Nanobody variants against the phosphocarrier protein HPr

The target was the phosphocarrier protein HPr from Eubacteriales.

Target sequence: METYKHLIISRDGLHARIAVYLAKICRDAESTVEVRNKERRANGKEVFSVMNLYANQGDELEFLVDGSDEEEILGQIAVFCGEYL

Starting nanobody sequence: QVQLQESGGGLVQAGGSLRLSCAASGYSISFNVMAWYRQAPGKEREFVAAISRNGLTHYADSVKGRFTISRDNAKNTVYLQMNSLKPEDTAVYYCAAFLRRGGVANWYWGQGTQVTVSS

In silico complex, binder last:
């Protein structure tokens, strides 16, 4: 299992369009992806689960990735976060 | 132990070009995502470009078509070729490596190199 924390800089936060992009990255993974915002937890492969994080500018997301491709997927998540969040 | 050293920054006129280098020591870049970020005075650090371990590249919209990220794994070095520079490209440019340590991944940052584009 590998973890990564990202502070959201984007003023739009983790809105629906961005949640769809994140879920697509996660669905292509063999690994499981959990995303946390404070006390909320989400299945990264499910758009509505990710949207229920209610993640906004200034929030810190934590990604927990566990599986055979965890290194590759976490790298893609980190680039995604840098580009869109 | 682990160090990223940027070089190649400087003063250049608008429309000009610069090539930034980032030499890594203490680990091999061939297994990591490498990136360039930049930070202008009074602004937050922003994404510029990234290159995956298998060579896939990503660019911020503001630099697409003008900047090219590349890597030379044999030299343990990442490059940013910057063409058609604009005054709004003025910033401190940081090399970053996405590195795992004890099951926690994070960006490790270089010291930065100043790029100044005069009008």
């Amino acid at each position: 299992m590998e973890t990564y924390k990202h502070l959201i800089i984007s003023r739009d936060g983790l809105h629906a369009r961005i949640a769809v992009y994140l879920a697509k990255i996660c669905r292509d993974a063999e690994s499981t992806v959990e995303v946390r915002n404070k006390e909320r937890r989400a299945n990264g492969k499910e758009v509505f689960s990710v949207m229920n994080l209610y993640a906004n500018q200034g929030d810190e997301l934590e990604f927990l990735v566990d599986g055979s491709d965890e290194e590759e997927i976490l790298g893609q998540i980190a680039v995604f976060c840098g580009e869109y969040l | 132990q682990v160090q990223l050293q940027e070089s190649g920054g400087g003063l250049v006129q608008a429309g000009g070009s610069l090539r930034l280098s980032c030499a890594a020591s203490g680990y091999s870049i061939s297994f990591n995502v490498m990136a360039w970020y930049r930070q202008a005075p009074g602004k937050e650090r922003e994404f510029v470009a990234a290159i995956s371990r298998n060579g896939l590249t990503h660019y911020a919209d503001s630099v697409k078509g003008r900047f090219t990220i590349s890597r030379d794994n044999a030299k343990n070095t990442v490059y940013l070729q910057m063409n058609s520079l604009k005054p709004e490209d003025t910033a401190v440019y940081y090399c970053a490596a996405f590195l795992r340590r004890g099951g926690v991944a994070n960006w490790y940052w270089g010291q930065g190199t100043q790029v100044t584009v005069s009008s």

All structures and changes in binding described here were computed, not measured.

1. The first swap was His58→Thr in the nanobody's CDR2, where the histidine rested against target Val79. With this swap, affinity was expected to fall sharply. The variant could not be placed reliably on the target, perhaps because the shorter threonine gave up a supporting contact on the helix. The starting design remained the parent sequence.

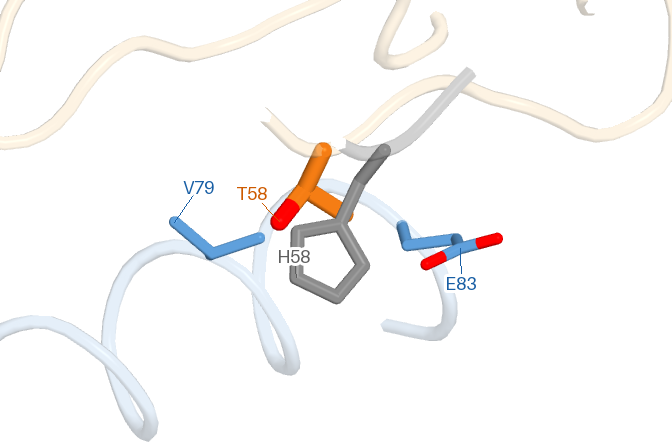
His58→Thr beside target Val79 and Glu83, with the old side chain in gray, the new one in orange and target residues in blue. Each close-up shows one of several predicted models, with close polar atoms joined by dashes; only those that persist from model to model count as bonds in the text.

2. Phe98→Met replaced a CDR3 ring that lay against target Tyr4 on a strand and Leu74, Gly75 and Ala78 on a helix. The prediction marked the swap as strongly affinity-reducing. No dependable binding arrangement emerged. Methionine is also hydrophobic, but its flexible chain probably could not stand in for a flat, rigid ring.

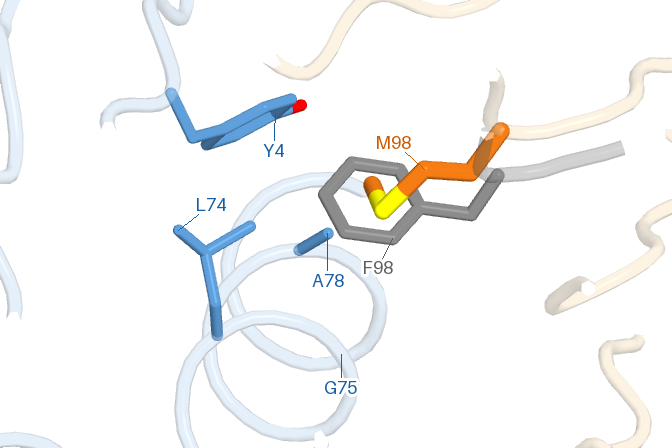
Phe98→Met among target Tyr4, Leu74, Gly75 and Ala78.

3. Arg100→Ala removed a CDR3 side chain that formed salt bridges with target Glu2 and Glu71. After the swap, predicted affinity was lower. Alanine still touched Glu2 and made a backbone hydrogen bond to Glu71, but both bridges were gone, and binder Arg53 shifted from target Glu71 to Glu72. Lost charge pairing was the likely cost, and the swap was dropped.

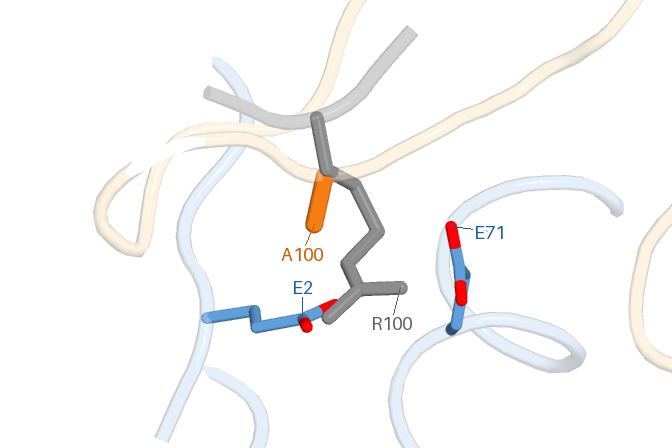
Arg100→Ala with target Glu2 and Glu71.

4. Phe98→Asp put a short acid in place of the ring that met target Tyr4, Leu74, Gly75 and Ala78. With aspartate there, affinity was expected to drop steeply. The model found no convincing complex, plausibly because burying a charge on a largely nonpolar patch is costly.

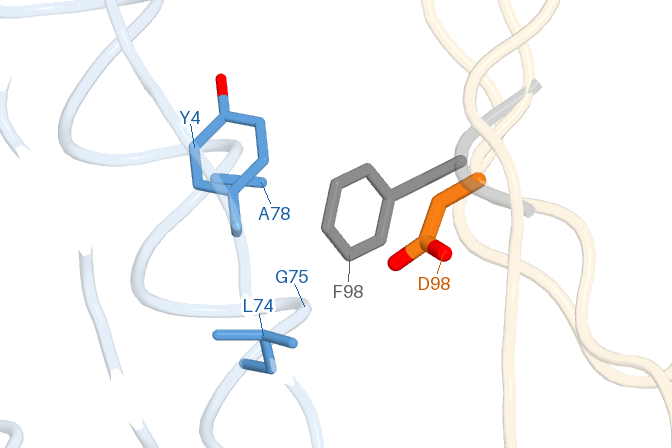
Phe98→Asp overlaid on the parent's pose, with target Tyr4, Leu74, Gly75 and Ala78.

5. Arg100→Tyr exchanged the arginine that paired with target Glu2 and Glu71 for a neutral aromatic. The swap was classed as a large loss of predicted affinity. The binder's position became uncertain, which had not happened with alanine. Both swaps removed the charge, but the stiff ring may also have been hard to accommodate.

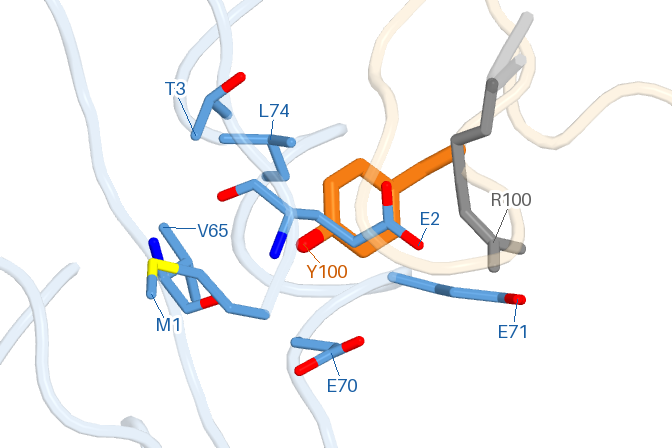
Arg100→Tyr overlaid on the parent's pose, with target residues including Glu2, Thr3, Glu71 and Leu74.

6. Ala105→Gly removed a methyl group from a CDR3 residue whose backbone hydrogen-bonded to that of target Thr3. After the swap, computed affinity was higher. The bond persisted, while binder Arg100 gained contact with target Leu74 and binder Trp107 with target Val79. Binder Glu44 and His58 lost their contacts with target Ile9 and Val79, respectively. Glycine may have let the loop settle more comfortably against the strand. This variant became the parent sequence.

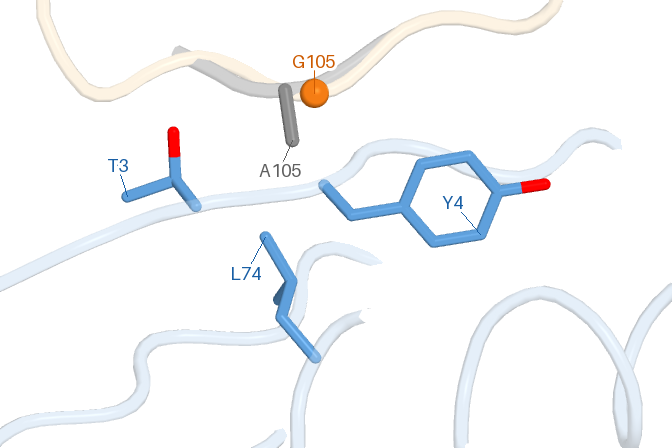
Ala105→Gly near target Thr3, Tyr4 and Leu74.

7. Leu99→Glu changed a CDR3 residue that had no consistent contact with the target. With glutamate in its place, affinity was expected to decrease greatly. No reliable complex was obtained, and direct contacts did not explain why. The leucine may have helped shape the loop between binder Phe98 and Arg100.

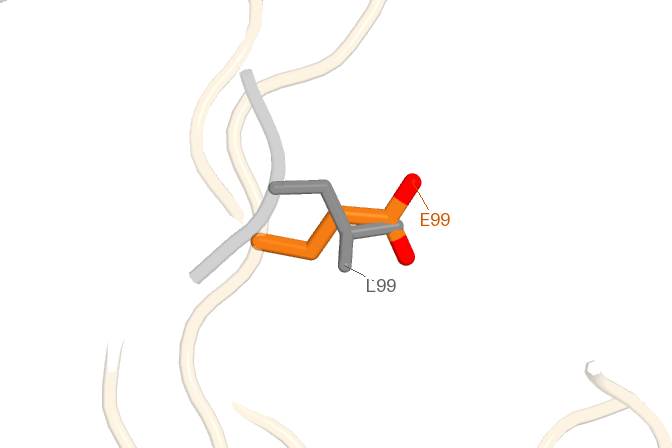
Leu99→Glu, with no target residue near enough to be drawn.

8. His58→Thr was tried again, now in the Gly105 parent, where the histidine touched and hydrogen-bonded to target Glu83. The prediction rated the swap roughly affinity-neutral. Threonine only grazed target Val79 and Glu83, so the hydrogen bond appeared dispensable. The contrast with variant 1 suggested that the need for histidine depended on the rest of the interface. The parent sequence kept His58.

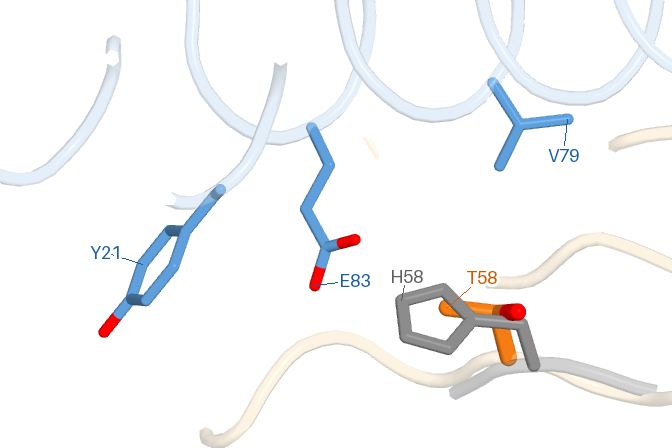
His58→Thr with target Tyr21, Val79 and Glu83.

9. Phe98→Gly deleted the side chain that covered target Tyr4, Leu74, Gly75 and Ala78. After the swap, modelled affinity was far lower. The nanobody had no well-defined position, probably because nothing remained to fill the space between the target's strand and helix.

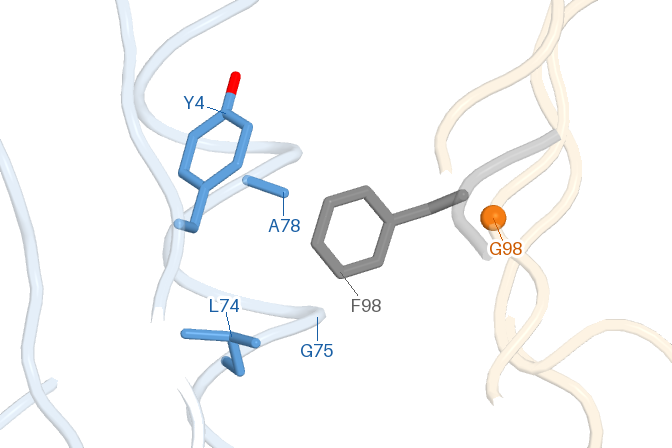
Phe98→Gly overlaid on the parent's pose, with target Tyr4, Leu74, Gly75 and Ala78.

10. Gly105→Asp added a charged side chain where the binder's backbone paired with target Thr3. With this addition, affinity was expected to decline severely. No trustworthy arrangement was found. Since even alanine had fared worse than glycine, crowding was a likely cause, possibly compounded by the charge.

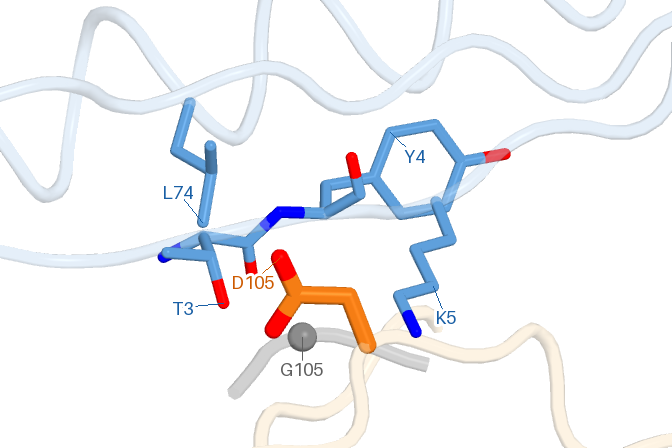
Gly105→Asp overlaid on the parent's pose, with target Thr3, Tyr4, Lys5 and Leu74.

11. Trp107→Met replaced a CDR3 tryptophan that hydrogen-bonded to target Tyr4 and pressed against Tyr4, Ala78 and Val79. The computed verdict was strongly affinity-reducing. The complex could no longer be modelled with confidence. Methionine has neither the broad indole face nor its hydrogen-bond donor, and either loss could have mattered.

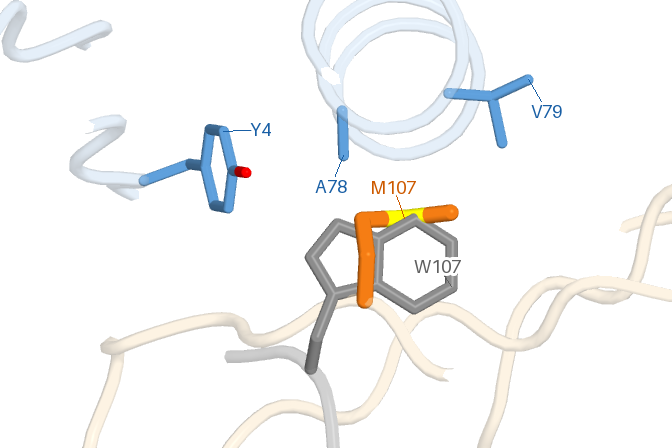
Trp107→Met beside target Tyr4, Ala78 and Val79.

12. Asn106→Glu altered a CDR3 residue with no stable target contact. After the swap, predicted affinity was higher. Glutamate made no stable contact either, but in CDR1, binder Asn32 gained a hydrogen bond to the backbone of target Glu71, and binder Val33 reached target Val79. The benefit may have come indirectly through loop shape, though the contacts left the cause open. The swap joined Gly105 in the parent sequence.

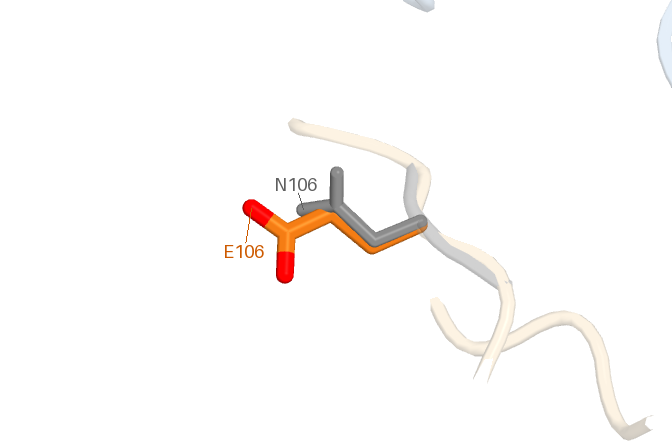
Asn106→Glu, with no target residue close enough to show.

13. Gly105→Val placed a branched hydrophobic side chain at the backbone pairing with target Thr3. With valine there, a large decrease in affinity was expected. The model settled on no clear binding mode. As a neutral residue had now fared as badly as aspartate, size or backbone freedom seemed a better explanation than charge alone.

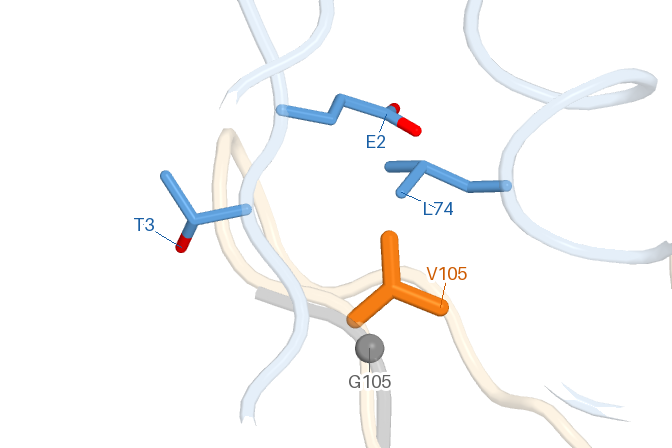
Gly105→Val near target Glu2, Thr3 and Leu74.

14. Ser52→Phe enlarged a CDR2 residue that had made no lasting contact with the target. The prediction labelled the swap affinity-enhancing. The new ring lay on target Gln76 and Val79, although the two CDR1 contacts gained in variant 12 disappeared. Phenylalanine probably covered helix surface that serine was too short to reach. It was carried into the parent sequence alongside Gly105 and Glu106.

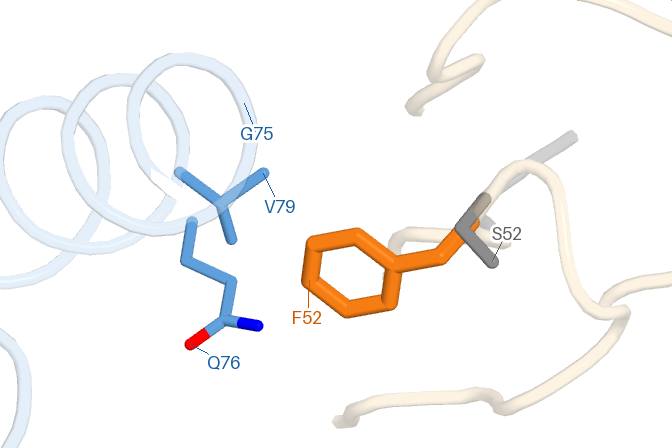
Ser52→Phe with target Gly75, Gln76 and Val79.

15. Phe98→Ser substituted a small polar residue for the ring seated on target Tyr4, Leu74, Gly75 and Ala78. After the swap, computed affinity was much lower. No credible placement emerged, suggesting that the added packing from binder Phe52 could not make up for leaving this nonpolar site unfilled.

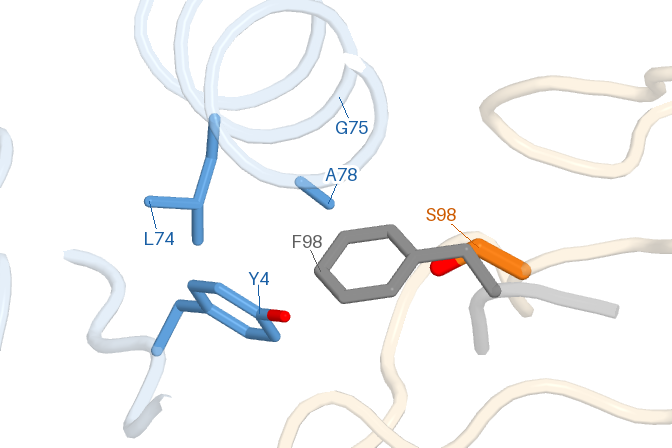
Phe98→Ser among target Tyr4, Leu74, Gly75 and Ala78.

16. Arg53→Asn replaced a CDR2 arginine that formed a salt bridge with target Glu71. With this swap, affinity was expected to stay about level. Asparagine made no persistent target contact. The bridge probably contributed little, perhaps because binder Arg100 already paired with the same glutamate. The parent sequence retained Arg53.

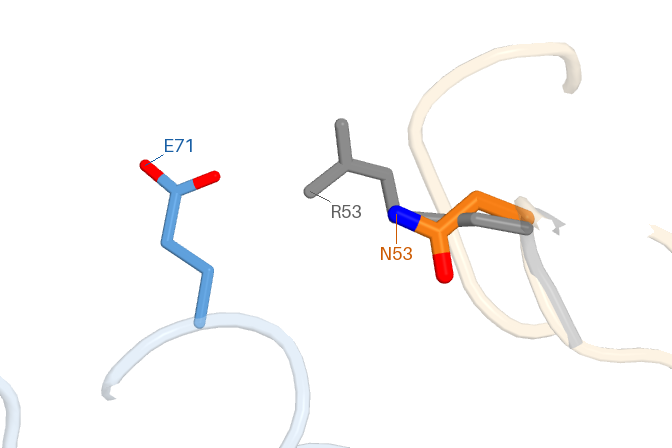
Arg53→Asn beside target Glu71.

17. Gly103→Ser added a small side chain to the other CDR3 residue that bonded backbone to backbone with target Thr3. The swap was computed to be essentially affinity-neutral. That bond survived, binder Arg53 gained a salt bridge with target Glu72, and binder Arg100 lost contact with target Leu74. There seemed to be room for serine but no net benefit, and Gly103 stayed.

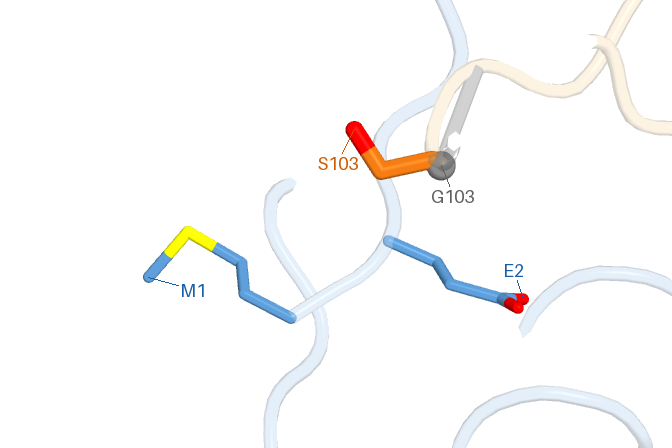
Gly103→Ser near target Met1 and Glu2.

18. Trp107→Val shrank the residue that hydrogen-bonded to target Tyr4 and also covered Ala78 and Val79. After the swap, predicted affinity was far lower. As with methionine, the binding arrangement was uncertain. Hydrophobic character alone was apparently insufficient without tryptophan's reach or hydrogen bond.

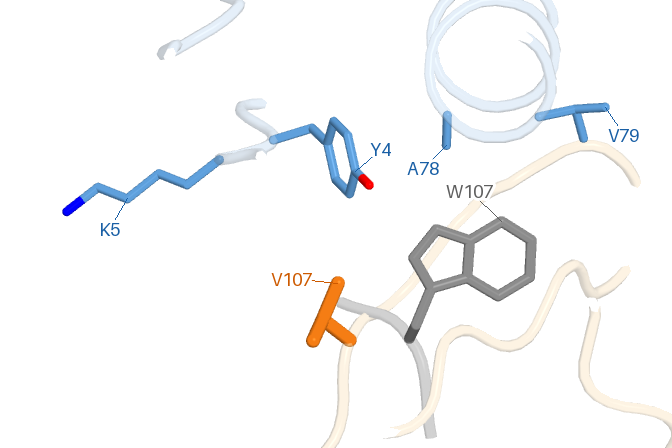
Trp107→Val with target Tyr4, Lys5, Ala78 and Val79.

19. Phe98→Asn put an amide where the ring contacted target Tyr4, Leu74, Gly75 and Ala78. With asparagine there, affinity was expected to fall heavily. The new side chain only brushed Tyr4 and Ala78. Binder Arg100 also lost target Leu74, while binder Phe52 picked up target Gly75. The sparse contact supported the inference that this site needed a large nonpolar ring, and the swap was not kept.

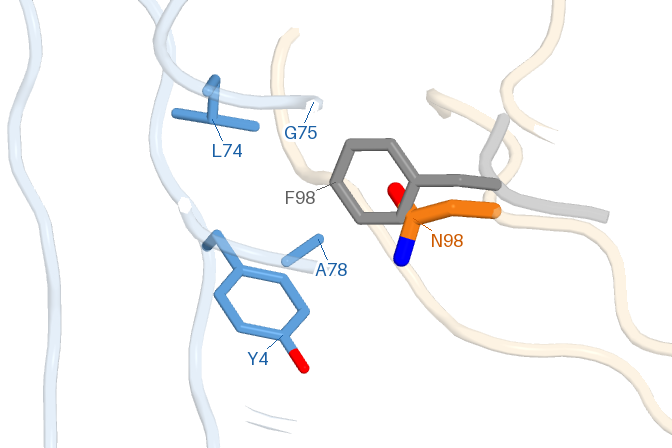
Phe98→Asn among target Tyr4, Leu74, Gly75 and Ala78.

The best design overall was variant 14, which combined Ser52→Phe, Ala105→Gly and Asn106→Glu. Its predicted binding was far better than that of the starting nanobody, and its interface was modelled with confidence.

Final sequence: QVQLQESGGGLVQAGGSLRLSCAASGYSISFNVMAWYRQAPGKEREFVAAIFRNGLTHYADSVKGRFTISRDNAKNTVYLQMNSLKPEDTAVYYCAAFLRRGGVGEWYWGQGTQVTVSS

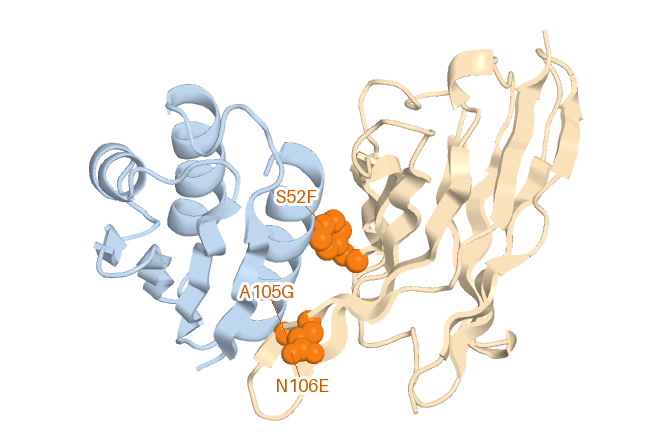
The whole final complex, with the target in pale blue, the binder in pale orange and side chains that differ from the start as orange spheres.

The predictions favored a binder whose CDR3 spanned the target's strand at Glu2 to Tyr4 and the neighboring helix. Three binder side chains carried that interface. Phe98 supplied a flat hydrophobic ring against target Tyr4, Leu74, Gly75 and Ala78. Trp107 supplied a broad aromatic face and a hydrogen bond to target Tyr4. Arg100 supplied a long, positively charged side chain for target Glu2 and Glu71. Binder positions 103 and 105 paired with target Thr3 through the backbone, with glycine preferred at 105 and either glycine or serine accepted at 103.

Around this core, the predictions favored phenylalanine at binder position 52, over target Gln76 and Val79, and glutamate at 106, which seemed to act indirectly. Binder Arg53 could give way to asparagine, whereas His58 tolerated threonine only once Gly105 was present. Binder Val33, Tyr37, Phe47 and Ala50 also touched the helix but were never varied. The changes to avoid, by these predictions, were smaller or nonaromatic residues at 98 and 107, loss of the charge at 100, added bulk at 105, and glutamate in place of Leu99, even though that leucine had no consistent contact with the target.